Design review of a minibinder against a phage protein

A threonine on a helix of the target, a phage protein, sits where both helices of a 71-residue minibinder meet its surface. All structures and binding effects described here are computed, and would need experiments to confirm them.

Target sequence: MRDYMEIEIKFNETFEAPMGSPRPRFSTKGRYAHTYMPTKYTEHKKYLQNQMPKLNLENALKIELEFYFTPPKSWSKKKKTQAIGQLKVTKPDIDNLMKTVLDACNNYLWKDDNQIAEITSSKRYGIDPKIIIRIEEI

Starting binder: MKVEEETEKEREKKFLKEIVLREYQKNVKRLEELDEEVKRRGGSKEAKEVVDKLYEINLQMIVFIFRFIDQ

The predicted pose of the binder on its target:
């Protein structure tokens, strides 16, 4: 028997939509050069984690990630109407979106993303911004 | 327990939204057909404005229904 789990991440006025992982920042202020991530990104990851159980899953995983965005405010009513439920083919890049979720889940929902044997993902328009994370333990 | 009941309620909301979205998409397709028919008949400015309003109402309807389901 395989264990299945689905987690829905919801957004609000402060954290408005799924966020792609940015490039790391670079600093030489210490004794050695190092990289760090912007505060906005680390706060976003915590916001995602607050909607996940801390399970530290250790088995092999198959996962599915669905990203939902609302249509841009500037679009016509016709264009917005047609977009609901359809694939989004603009930024943020789906690999960056996936990286944010994987980073948030590491050492939290699961132990390490090296456990992921299969991943599928999609990016769509919807009525509400959200992320759906589906997890199957093998 | 309350946790199990809340999970079942959330599953039902998701199911209802899926049904509503499916019917919404059918309506959008029918509206696109009307839009093209108006264009084929050399539709007046007034006719095109009506079609634009129908797109707007359809979008407002699904937003309203999703909010109603979430209550």
């Amino acid at each position: 028997m395989r264990d299945y789990m689905e987690i829905e991440i919801k957004f609000n006025e402060t954290f408005e939509a799924p966020m792609g992982s940015p490039r790391p920042r670079f600093s030489t202020k210490g004794r050695y050069a190092h990289t760090y991530m912007p505060t906005k990104y680390t706060e976003h990851k915590k916001y995602l984690q607050n909607q996940m159980p801390k399970l530290n899953l250790e088995n092999a995983l198959k996962i599915e990630l669905e990203f939902y965005f609302t249509p841009p405010k500037s679009w016509s009513k016709k264009k917005k109407t047609q977009a609901i439920g359809q694939l989004k083919v603009t930024k943020p890049d789906i690999d960056n979106l996936m990286k944010t979720v994987l980073d948030a889940c590491n050492n939290y929902l699961w132990k390490d993303d090296n456990q992921i044997a299969e991943i599928t993902s999609s990016k769509r328009y919807g009525i509400d911004p959200k992320i759906i994370i589906r997890i199957e333990e093998i | 327990m309350k946790v199990e009941e809340e999970t079942e309620k959330e599953r039902e909301k998701k199911f209802l939204k899926e049904i509503v979205l499916r019917e919404y998409q059918k309506n959008v397709k029918r509206l696109e057909e009307l839009d093209e028919e108006v264009k084929r008949r050399g539709g007046s400015k007034e006719a095109k404005e009506v079609v634009d309003k129908l797109y707007e109402i359809n979008l407002q309807m699904i937003v309203f229904i999703f909010r109603f389901i979430d209550q």

That threonine, T81, is surrounded by binder Y24, V28 and Y55. Near it, the target presents lysines K77, K78 and K80, polar Q82 and nonpolar I84. A separate target loop offers I127 and D128, and a strand carries acidic E6 and E8. Each variant is made from and compared with the working design, the best so far, which is initially the starting binder.

1. E32M with F66Y ranks lower. On the binder's first helix, methionine trades a hydrogen bond to target Q82 for simple packing, while on the second helix either ring at 66 rests on target I127. The lost hydrogen bond is a plausible cost, but the two effects cannot be separated.

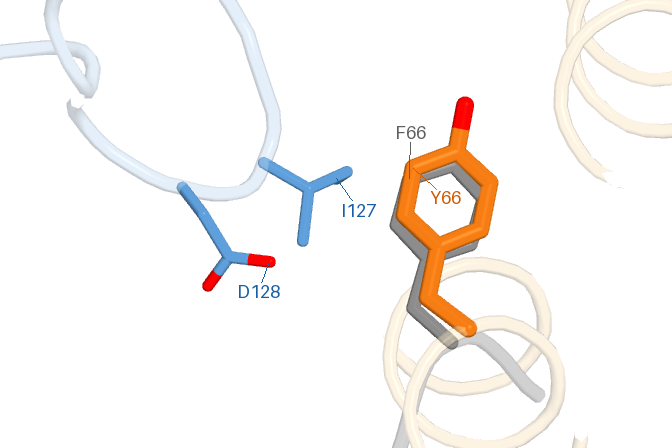
F66Y beside target I127 and D128, with the old side chain gray, the new one orange and target residues blue. The close-ups each come from a single predicted structure, whose polar contacts are dashed; the text counts only contacts that most of the models share.

2. Y24E and I62K together are predicted to impair binding severely. In the working design, Y24 on the first helix covers target T81 and I84 and hydrogen-bonds to the T81 backbone, while I62 on the second meets target I127. The variant has no reliable placement, possibly because both substitutions put charge against largely nonpolar surface.

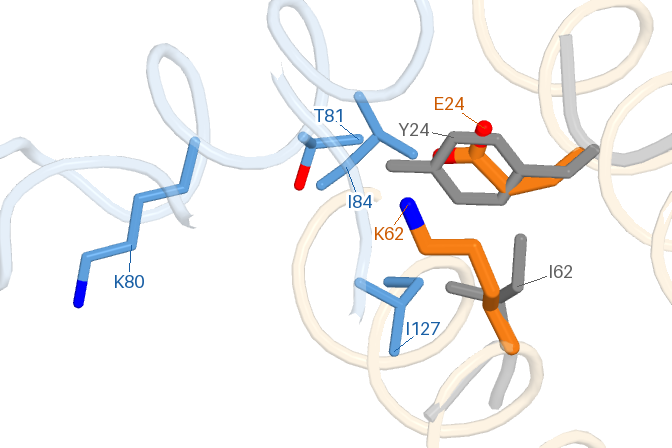
Y24E and I62K, laid onto the earlier pose, with target K80, T81, I84 and I127.

3. With K14N, Y55D, I62L and F66K, predicted affinity is far lower. Binder K14 ordinarily pairs with target E6, and I62 and F66 share target I127. Y55, on the second helix, lies against target K78 and T81, with a backbone hydrogen bond to the latter. The new arrangement is uncertain, but replacing two rings with charged groups probably sacrifices packing.

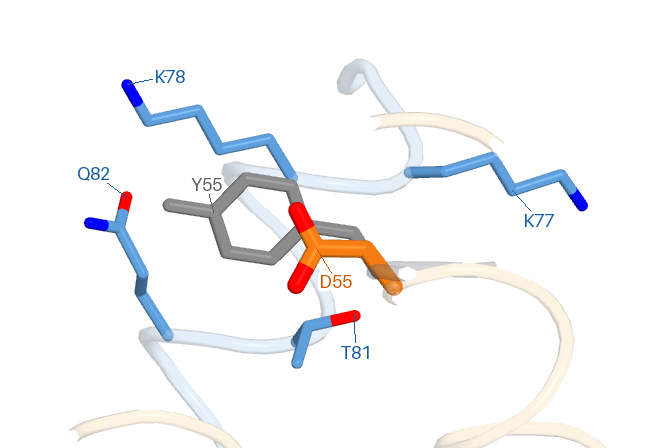
Y55D, superimposed on the earlier pose, with target K77, K78, T81 and Q82.

4. The variant carrying E10A and Y55Q ranks far lower. Its bound position is unresolved. Since binder E10 only grazes target K10, the likelier cause is the loss of the broad ring that covers target K78 and T81.

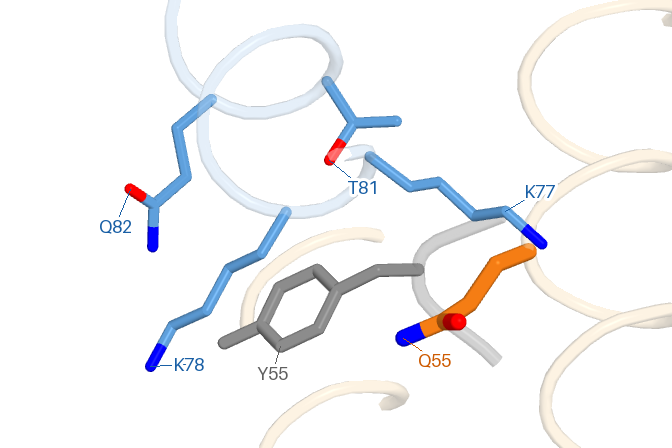
Y55Q with target K77, K78, T81 and Q82.

5. Combining E32R, D35Y, E56G and N58V is predicted to be very harmful. Beforehand, E32 hydrogen-bonds to target Q82, D35 pairs with target K78, E56 leans on target K77 and N58 skims target T81. No dependable complex emerges. Removing three acids near a lysine-rich surface may spoil the charge match, and glycine may also loosen the second helix.

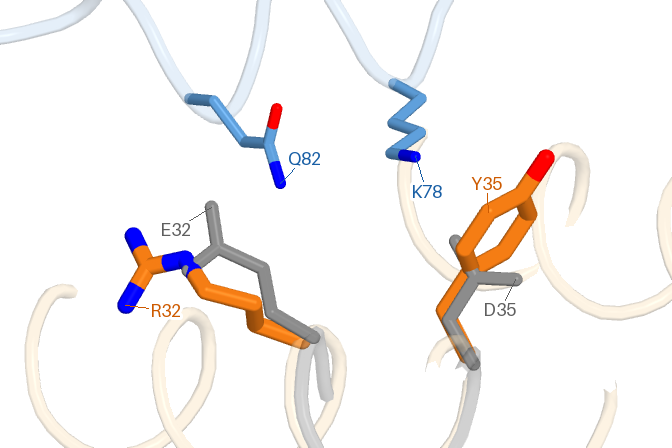
E32R and D35Y with target K78 and Q82.

6. D35E plus F66Y lowers predicted affinity. The longer acid keeps the salt bridge to target K78, and the ring stays on target I127. Binder K14 and K39 even lose their close approaches to like charges, so the contacts do not explain the decline.

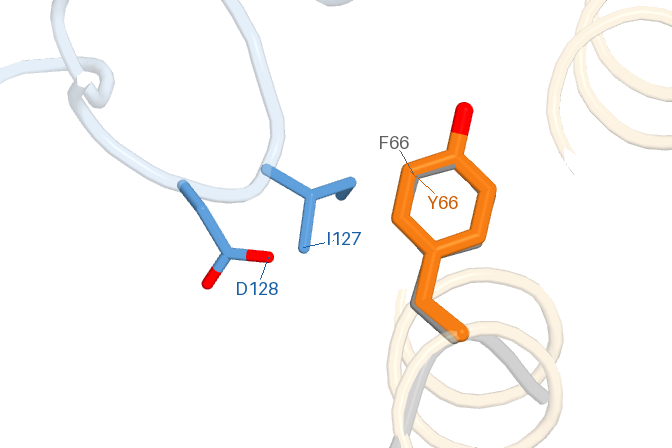
F66Y near target I127 and D128.

7. Q25L and D70N are predicted to impair binding. Binder position 25 remains marginal, beside target I84 and Q86. Asparagine at 70 removes a negative charge near target D128, but the salt bridge from binder R67 to D128 also disappears, which may outweigh that relief.

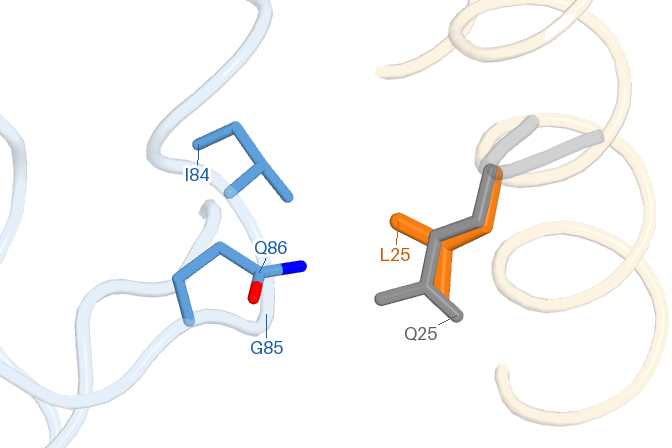
Q25L with target I84, G85 and Q86.

8. Predicted affinity is much lower for Q25A with Y55H. The binder cannot be placed with confidence. Q25 makes only glancing contact around target G85, so suspicion falls on position 55, where the smaller, more polar histidine may not reproduce tyrosine's fit against target K78 and T81.

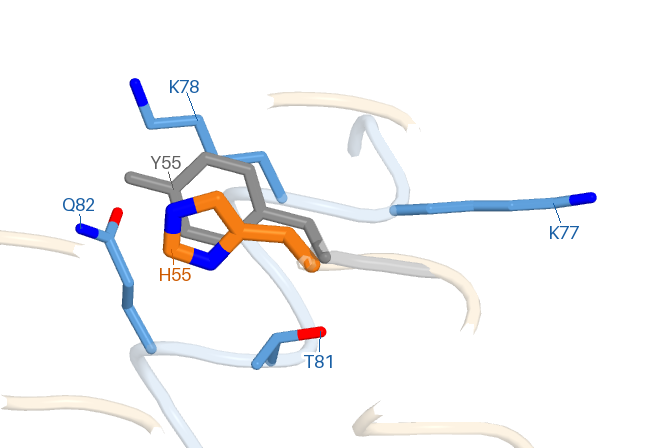
Y55H with target K77, K78, T81 and Q82.

9. K14D, E56D and I62E together rank far lower. No trustworthy geometry is available, leaving the old contacts as the guide. Aspartate at 14 would face its former partner, target E6, with a like charge, and glutamate at 62 would bring charge to target I127. The side chain beside target K77 also shortens. Any of these could contribute.

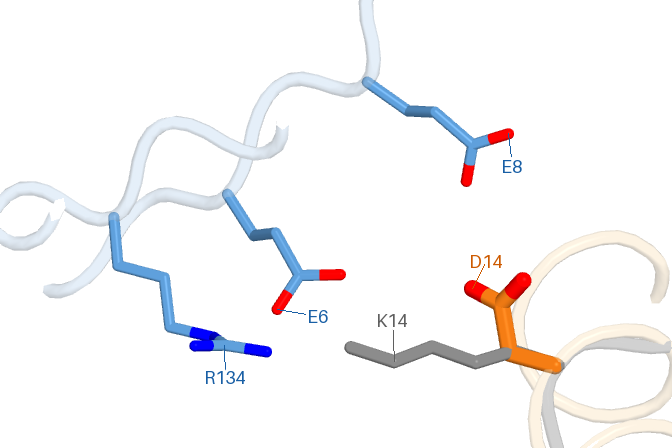
K14D, placed on the earlier pose, with target E6, E8 and R134.

10. E4Y, E6L and F66Y are predicted to improve binding, and all three enter the working design. In the binder's N-terminal loop, E4 has no lasting partner, whereas tyrosine settles against target M5 and P53, nonpolar residues that suit a ring. Binder position 6 makes no consistent contact before or after, and 66 stays on target I127. Because F66Y also appears in two lower-ranked variants, the new loop contact is the likeliest source of the gain, though it is not isolated.

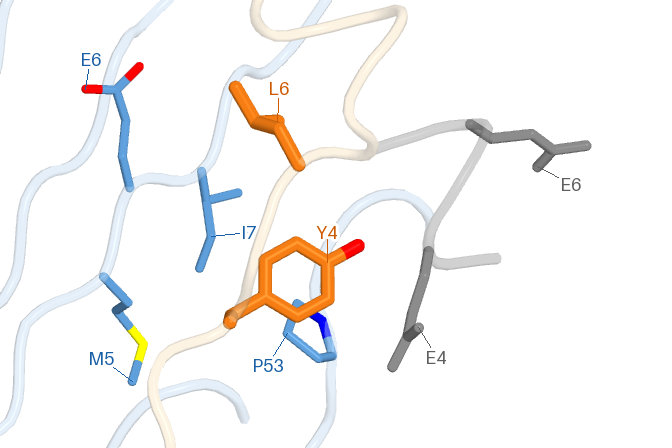
E4Y and E6L, with the old binder laid onto the new pose, beside target M5, E6, I7 and P53.

11. The set I62L, V63I, Y66R and R67I is predicted to be strongly harmful. Binder positions 62, 63 and 66 normally cluster around target I127, and R67 pairs with target D128. The variant finds no convincing placement. Losing both the ring and the arginine at 67 may undo the match to this part nonpolar, part acidic loop.

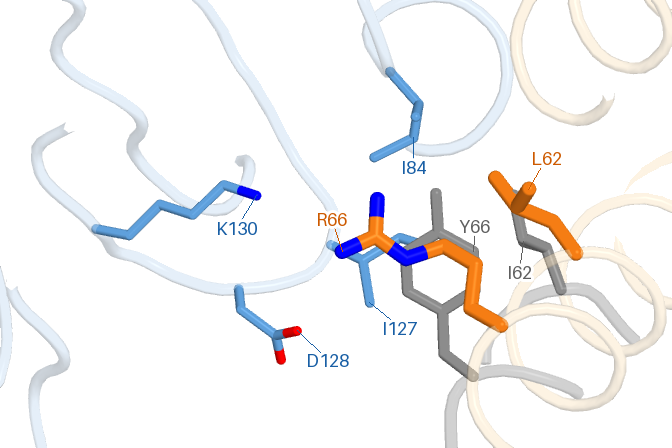
Y66R and I62L with target I84, I127, D128 and K130.

12. D52E, Y55N and L59S give far lower predicted affinity. Binder D52 hardly reaches target K77, but Y55 and L59 between them cover target K78, K80, T81 and I84. Small polar replacements probably leave that surface poorly packed, although the variant's own contacts cannot be read reliably.

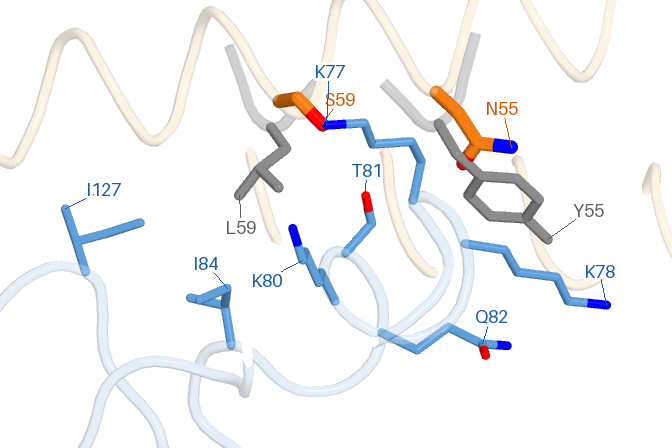
Y55N and L59S, overlaid on the earlier pose, with target K77, K78, K80, T81, Q82, I84 and I127.

13. K2R with Y24F ranks higher and becomes the working design. Phenylalanine keeps the packing against target T81 and I84 without the hydrogen bond to the T81 backbone, suggesting that the ring matters more here than the hydroxyl. Binder position 2 shifts its faint contact from target M5 to D3. Elsewhere, binder Y55 gains target Q82, L59 loses target I84, and K39 no longer sits close to target K78. Neither substitution can be credited alone.

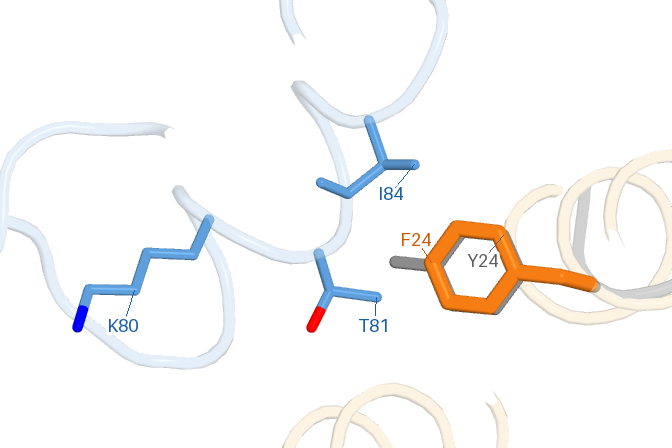
Y24F with target K80, T81 and I84.

14. Predicted affinity is higher with D35E, E56S, L59Y and Q60D, and all four are carried forward. Where L59 reaches only target K80, tyrosine spans K77, K80, T81 and I84, plausibly because a broad ring suits the lysines' hydrocarbon stems. Serine at 56 still touches target K77 but gives up a salt bridge to it, which the previously unengaged position 60 now supplies. E35 retains the pairing with target K78.

Farther away, binder Y4 gains a backbone hydrogen bond with target E6, and binder K17 and Y66 engage target D128. Binder Y4, V28 and V63 lose packing against target M5, Q82 and I127, respectively, so the benefit may reflect a wider adjustment.

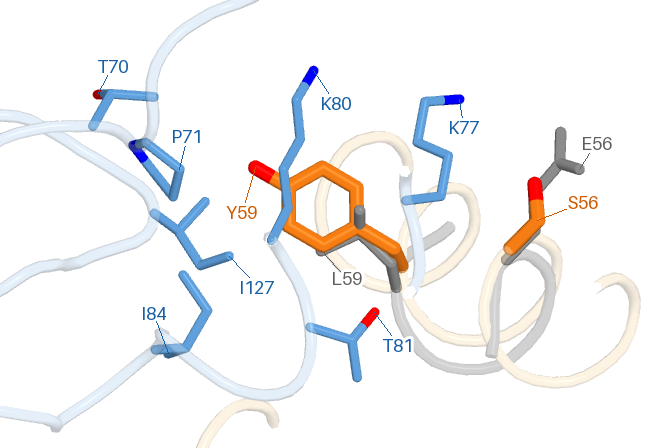
L59Y and E56S with target residues including K77, K80, T81 and I84.

15. Y59E with D60F is predicted to impair binding greatly. Glutamate at 59 takes over the salt bridge to target K77 but loses the ring's broad packing, and phenylalanine at 60 finds no stable partner. Binder V28 regains target Q82, while the N-terminal loop loses backbone bonds to target Y4 and E6, and binder K17 parts from target D128. A salt bridge to K77 apparently cannot stand in for the ring at 59.

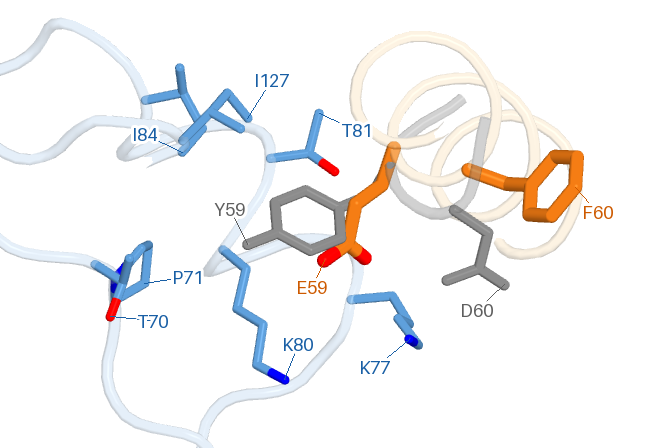
Y59E and D60F with target residues including K77, K80, T81 and I84.

16. V3L and I62L rank lower than the working design. Binder V3 only brushes target E6, whereas leucine reaches target M5 and L55, but neighbouring binder Y4 loses its backbone bond to target E6. Position 62 still meets target I127. The added packing may pull the loop out of alignment, though a cost from leucine's shape at 62 is also possible.

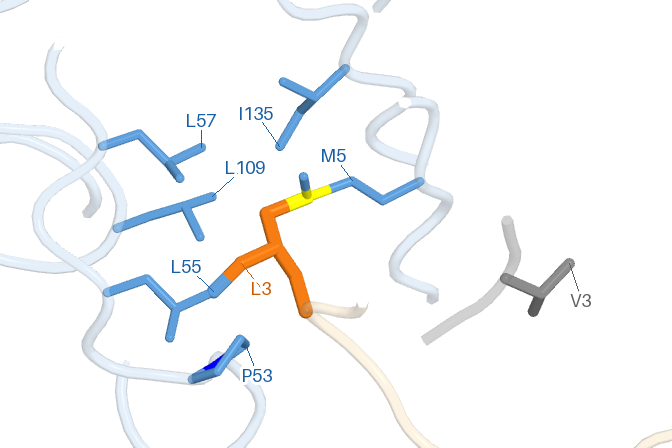
V3L, with the old binder laid onto the new pose, beside target residues including M5, P53 and L55.

17. Together, K14A, Y55F and N58R are predicted to be highly harmful. In the working design, K14 bridges to target E6 and E8, Y55 lies across target K78, T81 and Q82, and N58 is just within reach of T81. The variant's binding geometry is unresolved. Lost charge pairing, the missing hydroxyl or a bulky arginine near the target lysines could each be responsible.

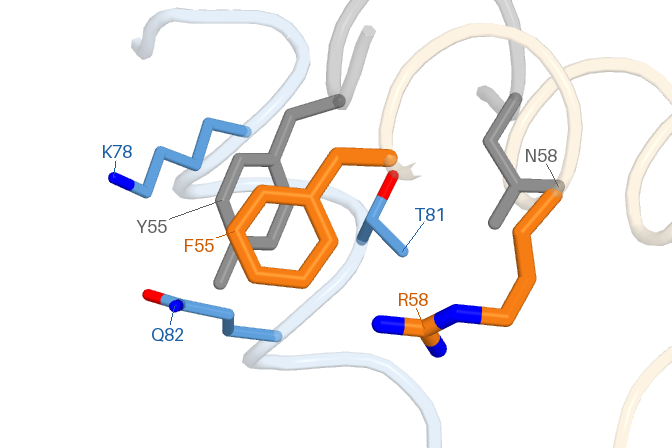
Y55F and N58R with target K78, T81 and Q82.

The best design overall is variant 14, which ranks far higher than the start and has a confidently predicted interface. It carries K2R, E4Y, E6L, Y24F, D35E, E56S, L59Y, Q60D and F66Y.

Final binder: MRVYELTEKEREKKFLKEIVLREFQKNVKRLEELEEEVKRRGGSKEAKEVVDKLYSINYDMIVFIYRFIDQ

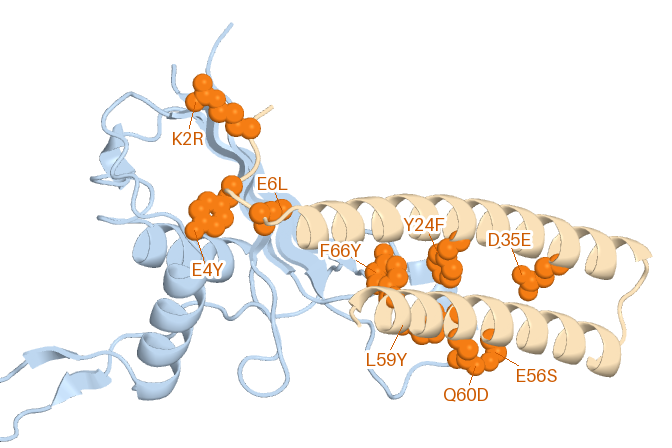
The whole final complex, with the target pale blue, the binder pale orange and side chains that differ from the start as orange spheres.

The predictions favor aromatic packing around target T81 and I84, supplied by binder F24, Y55 and Y59. Every variant that replaces Y55 ranks far lower, although each has other substitutions too. Around these rings, the preferred design places acids at 35 and 60 for target K78 and K77, and a hydrogen-bonding glutamate at 32 for target Q82.

At target I127, the predictions favor isoleucine at binder position 62 and a ring at 66, with no clear preference between phenylalanine and tyrosine. Basic binder residues meet the target's acids: K14 for E6 and E8, K17 and R67 for D128, and R2 for D3. The binder's N-terminal loop extends the interface through backbone bonds to the target strand, with its Y4 against target I7 and P53. The modelled results argue against charged or small polar replacements at the packing positions, stripping the acids that face the target lysines, and adding nonpolar contact at the expense of the loop's backbone pairing.